Designing a minibinder for a Leptospira thioesterase domain-containing protein

A helical tryptophan offers its broad ring at the binding site of this target, a thioesterase domain-containing protein from Leptospira. The site also takes in a proline-rich loop and a strand bearing aromatic and charged side chains.

Target sequence: MANQKDLEDMQKEWEKFSKAAPGLKVPPPAFKELSGEFVSYVRKKEMVCSFYVEPRFSNPMGVFQGGFLAAAFDNTFGPLCYLAAGKPTTTLELSVSYIRMVKENQRITVHAKVVARGNQHIYLEGESFDEEGKLLAKSTTQVLILRIPSGVA

Starting binder, 91 residues: SSTSRLRFQDDDVTATLTIKRNPNPDGTTDLEGTIDAKNDKKSATMTVYGERDKKGYVTVESIEIVTKKNAALFKDAFQTGIFLFLWQGGR

A model of the two together, with the target as the first chain:
Amino acid sequence: MANQKDLEDMQKEWEKFSKAAPGLKVPPPAFKELSGEFVSYVRKKEMVCSFYVEPRFSNPMGVFQGGFLAAAFDNTFGPLCYLAAGKPTTTLELSVSYIRMVKENQRITVHAKVVARGNQHIYLEGESFDEEGKLLAKSTTQVLILRIPSGVA
Amino acid sequence: SSTSRLRFQDDDVTATLTIKRNPNPDGTTDLEGTIDAKNDKKSATMTVYGERDKKGYVTVESIEIVTKKNAALFKDAFQTGIFLFLWQGGR
């Protein structure tokens, strides 16, 4: 049975970690810029996020620019990879196949899943859907698990 | 003020993060995140207090372990909940 002092030490460690994470922008600016929200998470396996498609992200035809949809995928893969690895990751490859034009002024969802994990790499795939549940795009990515200094849980 | 709710899962543990947002006159927002974790037999709750600044960045100010008896059992769920609080609290 953990005593009160042990619990207080754990609490203080988490509080110190949160304050001593200098230089981190949380939530990441790119996630905020797309009005990102977590919808659901299954540990090390799946993550669903949603993003708002503002008109300022449109191509000349008034359709959500493909590069920003790719960013929505990457903003979903990132947190899933971090939680799956317990360490920071960096994207090595991101591929997006665009299936349906994305109308502005809606919330879209991105469903990401871990396909395979090696010692230093994670392979993921994702799908995005509009408000009506229509498939917008599919994506794959490979990330590198970064070796990090001690002190990151 | 607003409230949002996230569900997440870790094997036999299910958890919910509830974030209550209370805007302040100076443009900051007080954040209170409640993490409720359970399995088939036991449950525990942790509360996370934080702030969203004017630029939308989130910091944790304090953490309260509400259910001390079972807290260590749900360590991973609470750690995930703190992470999600930092990411989602800026919304």

Every structure and binding outcome here is computed, and nothing is measured. Each design is made from, and compared with, the best so far, called the incumbent.

What do L84F and W87Y do in the binder's helix?

Prediction: Binding is expected to stay about level, so the start remains the incumbent. Phe84 keeps leucine's contact with target Phe38 and adds Tyr41, Met47 and Leu83, while the smaller Tyr87 loses target Phe31. The two effects may cancel.

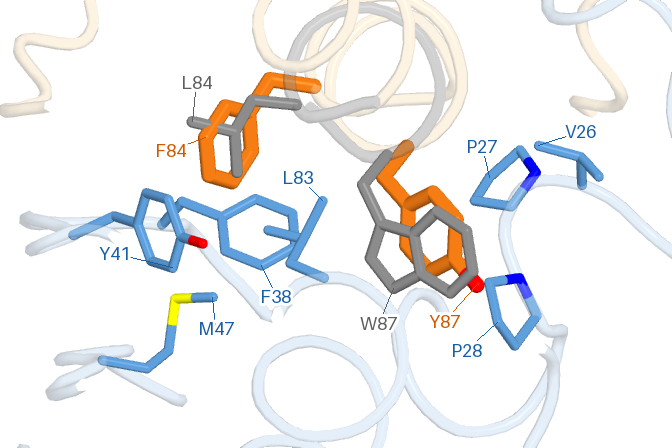
W87Y and L84F near target Pro28, Phe38 and Tyr41, with old side chains gray, new ones orange and target residues blue. Here and below, any dashes link polar atoms that lie close in one sampled model; the text follows the consensus of the predictions, so the two can differ.

How does a design with M46Q, V60I, I65F and K75E fare?

Prediction: It comes out far behind in the prediction and is dropped. In the incumbent, Met46 and Lys75 lie against target Trp14, Val60 against Ser18, and Ile65 against Leu7 and Gln11. The variant cannot be placed reliably, so disturbed packing around the tryptophan is only a guess.

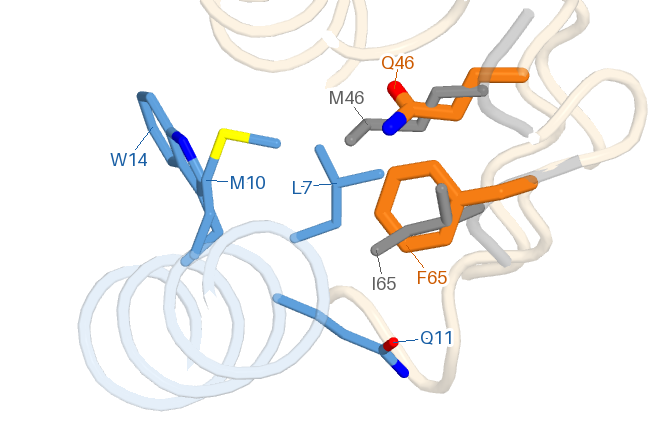
I65F and M46Q with target Leu7, Met10, Gln11 and Trp14.

What if I65F is paired with T80F?

Prediction: The pair is predicted to weaken binding, and the incumbent stays. Phe65 trades target Leu7 for Met10 and Trp14, and Phe80 reaches beyond target Tyr41 to Phe38 and Leu83. However, the binder's first strand loses contacts with target Phe38 and Tyr41, including a backbone hydrogen bond, suggesting that the added bulk displaces it.

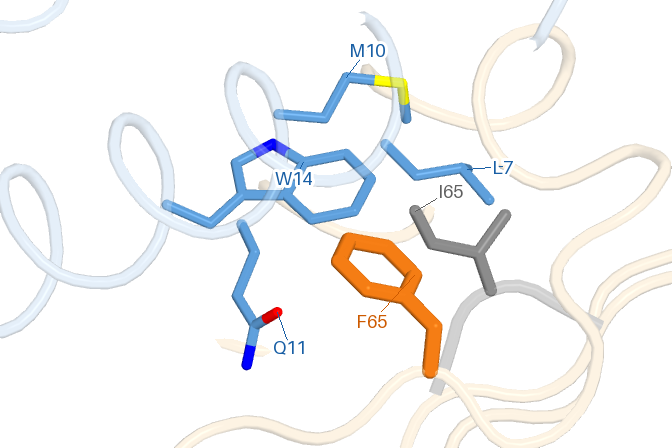
I65F among target Leu7, Met10, Gln11 and Trp14.

What follows from D10Y and Y57N?

Prediction: A large predicted loss rules this design out. Binder Asp10 originally forms a salt bridge with target Arg43, and Tyr57 rests against target Lys25, Pro29 and Lys32. Removing the charge or the ring could matter, but no dependable arrangement emerges to show which.

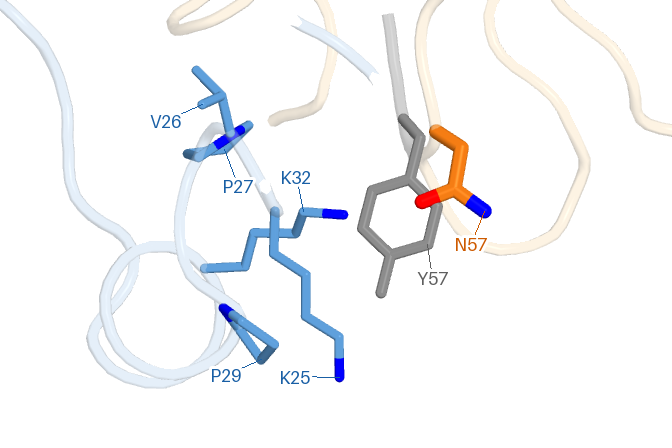
Y57N beside target Lys25, Pro29 and Lys32.

How do F8Y and L84M compare with the incumbent?

Prediction: They are predicted to improve binding, and both carry forward. Tyr8 keeps the first strand's contact with target Tyr41. Met84 spans target Phe38 and Tyr41, where leucine meets only Phe38, and binder Lys75 gains a salt bridge to target Glu13. Flexible methionine may fit these rings well, though neither substitution is tested alone.

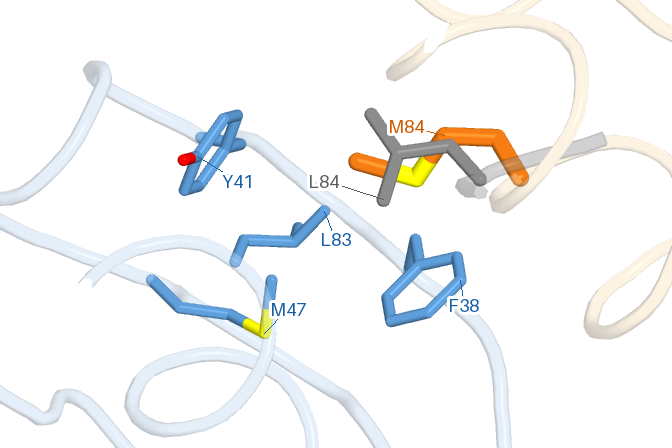
L84M with target Phe38, Tyr41, Met47 and Leu83.

What is the effect of adding A72F and G90R?

Prediction: Modelled binding is essentially unchanged, and neither is kept. Phe72 adds target Ala2 to alanine's contact with Met10. Arg90 leans on target Pro27, which glycine only grazes, and hydrogen-bonds to the Leu24 backbone. Losses elsewhere, including binder Val58's backbone bond to target Val26, may offset these additions.

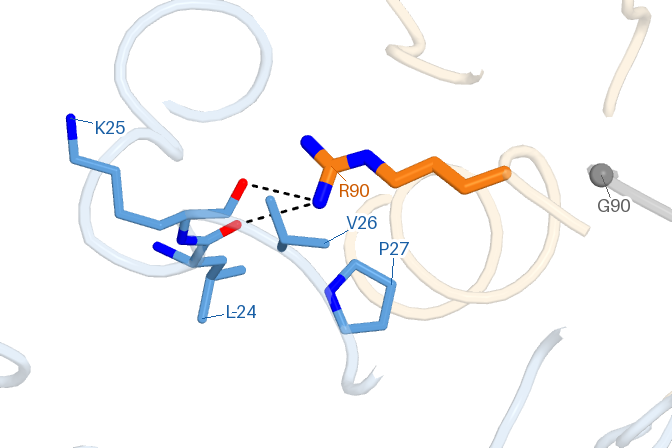
G90R alongside target Leu24 through Pro27.

Where do Q9F, D10Y, M46W and Q79D leave the binder?

Prediction: It is expected to be a much weaker binder and is set aside. Phe9 preserves the backbone pairing, but Tyr10 cannot form aspartate's salt bridge to target Arg43. Trp46 loses methionine's contact with target Trp14, and Asp79 exchanges packing against target Phe17 for a hydrogen bond to Trp14. Lost charge pairing and poorer packing may both contribute.

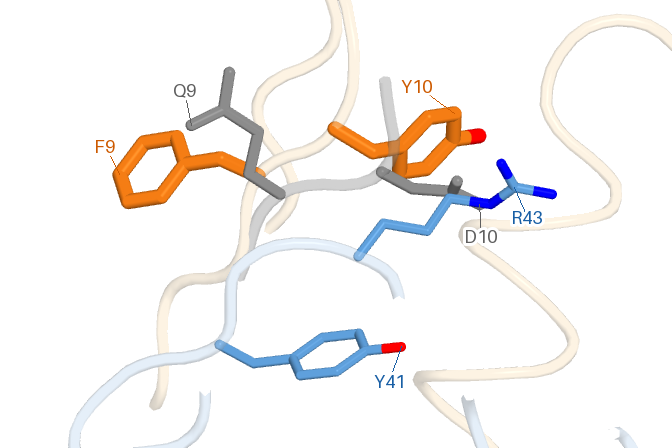
Q9F and D10Y next to target Tyr41 and Arg43.

What happens with I65L, Q79D, T80D and G90A?

Prediction: These are predicted to impair binding severely, leaving the incumbent in place. Leu65 retains isoleucine's partners, and Ala90 settles against target Pro27. Asp79 again swaps target Phe17 for a bond to Trp14, while Asp80 adds a salt bridge to target Arg43. Those polar contacts may not repay the cost of stripping water from neighboring carboxylates beside aromatic rings.

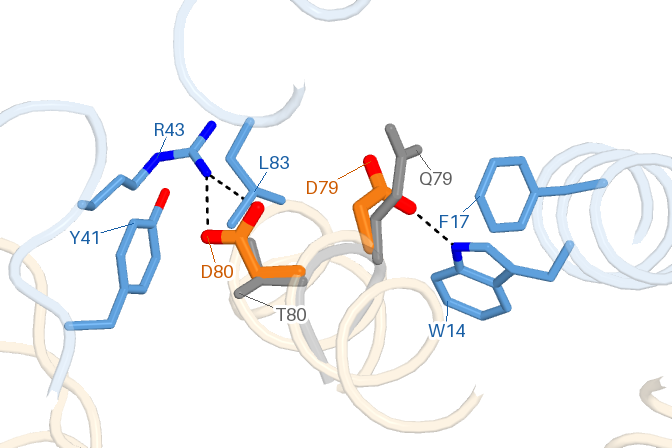
T80D and Q79D with target Trp14, Phe17, Tyr41 and Arg43.

How does V58S perform alongside A72F?

Prediction: This design comes out ahead in the prediction and becomes the incumbent. Ser58 gives up valine's contact with target Pro27 but keeps the backbone bond to Val26. Phe72 covers target Asp6 and Leu7 as well as Met10, and binder Arg7 gains backbone bonds to target Val39 and Tyr41. Wider helix coverage and longer strand pairing may help, although A72F gives no predicted gain in its earlier pairing with G90R.

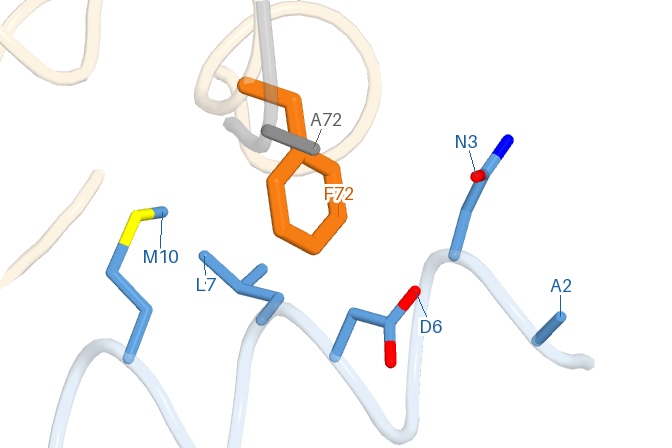
A72F near target Ala2, Asp6, Leu7 and Met10.

What comes of Q9V with G90R?

Prediction: The result is a steep predicted loss, and neither is retained. Val9 keeps its backbone bonds but loses glutamine's contact with target Val42, and binder Arg7 loses its bond to target Val39. Arg90 now engages target Gly36 and Glu37, close to the like charge of Arg107. Loosened strand pairing is one plausible cause.

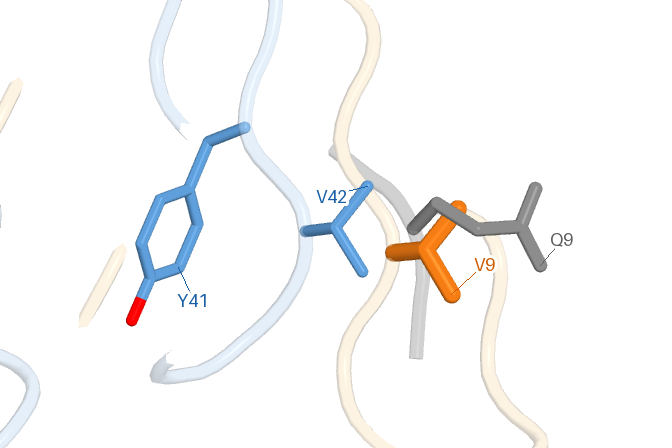
Q9V beside target Tyr41 and Val42.

How do R7G and M84I affect the design?

Prediction: They are predicted to weaken binding greatly and are discarded. Gly7 still pairs with the target strand but has no side chain to lay against Ser40, and branched Ile84 reaches target Phe38 without Tyr41. Reduced packing may be responsible, as may glycine's tendency to destabilize strands.

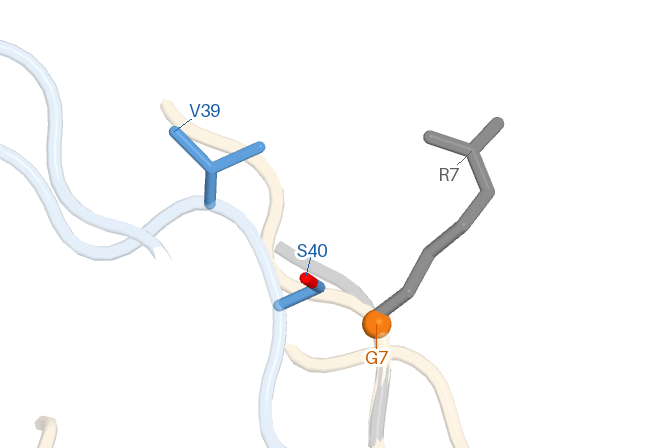
R7G with target Val39 and Ser40.

What about D36E, E61K, I63V and G90R together?

Prediction: A predicted gain makes this the incumbent. Binder positions 36 and 61 have no lasting target contact before or after. Val63 keeps its backbone bond to target Gln11 but sheds packing against Trp14 and Glu15. Arg90 makes a backbone bond with target Gly36 and takes over binder Arg91's salt bridge to target Glu37, which binder Ser4 now also hydrogen-bonds. This network may help, but G90R also appears in a tie and a large loss, so it cannot take sole credit.

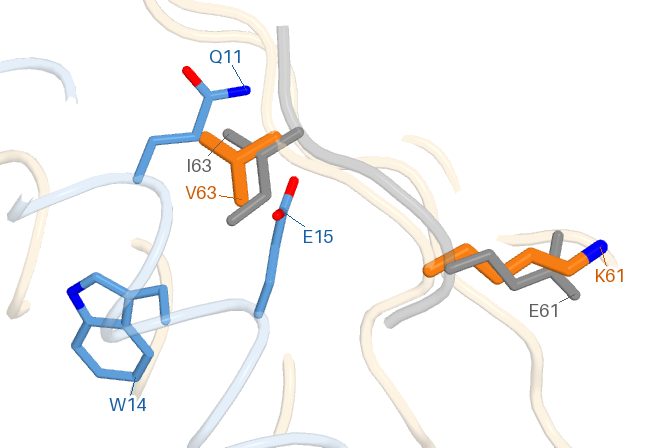
I63V and E61K with target Gln11, Trp14 and Glu15.

What do the strand substitutions I19T and T59S bring?

Prediction: The design falls far behind in the prediction, so the incumbent holds. Neither original residue steadily touches the target, and Ser59 merely brushes target Ser18. Direct contacts explain little. Packing against target Val42, Ser18 and Arg43 is lost elsewhere, perhaps because the binder's sheet is less well supported.

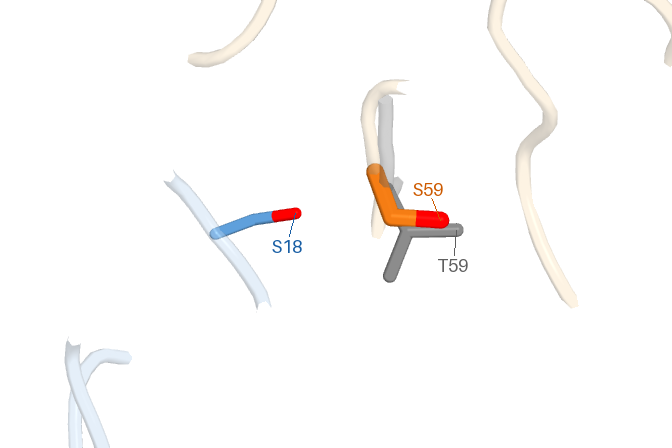
T59S near target Ser18.

How does the binder respond to N39K and V60I?

Prediction: The computed outcome is roughly a tie, and the incumbent stands. Binder loop position 39 stays out of steady contact. Ile60 rests on target Ser18 as valine does and adds a hydrogen bond involving the backbone, without evident benefit.

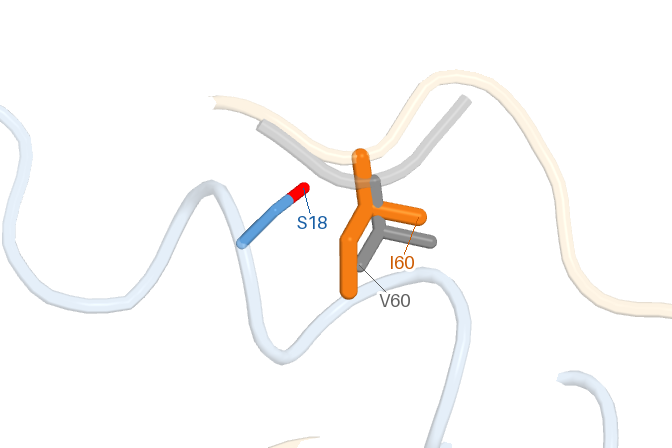
V60I beside target Ser18.

What results from Q79D and R90A?

Prediction: A far weaker binder is expected, and both are rejected. Asp79 loses glutamine's contact with target Trp14, and Ala90 gives up target Gly36 and Glu37. The binder shifts, and its Asp10 loses the salt bridge to target Arg43. Either substitution could be responsible, though every design containing Q79D shows a large predicted loss.

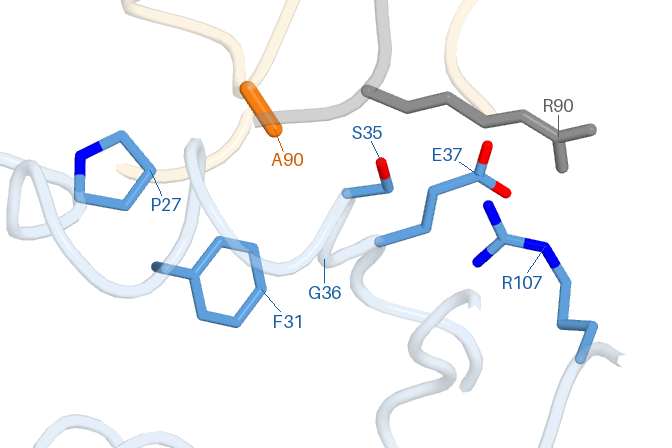
R90A with target Gly36, Glu37 and Arg107.

The best design overall carries F8Y, D36E, V58S, E61K, I63V, A72F, L84M and G90R. It comes out far ahead of the start in the prediction, with a confidently modelled interface.

Final sequence: SSTSRLRYQDDDVTATLTIKRNPNPDGTTDLEGTIEAKNDKKSATMTVYGERDKKGYSTVKSVEIVTKKNAFLFKDAFQTGIFMFLWQGRR

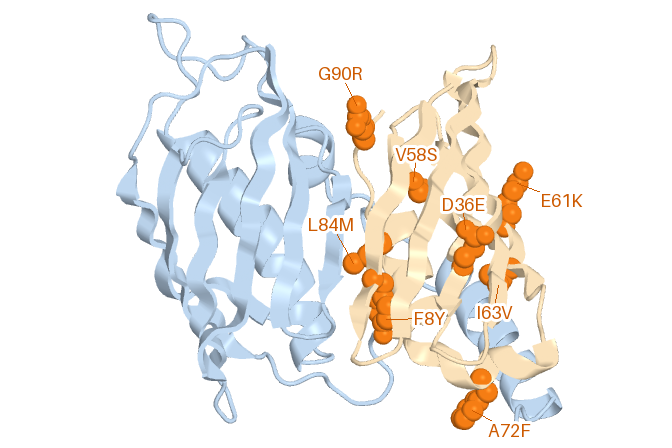
The whole final complex, with the target pale blue, the binder pale orange and side chains that differ from the start as orange spheres.

The predictions favor a binder that pairs its backbone with target Val39, Tyr41 and Arg43. Binder Arg7 and Gln9 supply that pairing and add packing through their long side chains, while acidic Asp10 and Asp76 meet target Arg43. Hydrophobic coverage comes from binder Tyr8 and Met84 around target Tyr41, Trp87 against target Phe31 and Phe38, Phe83 against target Tyr82 and Leu83, and Tyr57 near the proline-rich loop.

Along the target's tryptophan-bearing helix, the favored binder places aromatic Phe72 near the beginning and uncharged Gln79 and Ile82 against Trp14. Its Ser4 and Arg90 offer polar partners to target Glu37. The predictions disfavor designs with aspartate at binder position 79 or 80, phenylalanine at 65, shortened side chains at 7 or 9, or tyrosine replacing the acid at 10. Because the substitutions all come in groups, each of these preferences is an inference.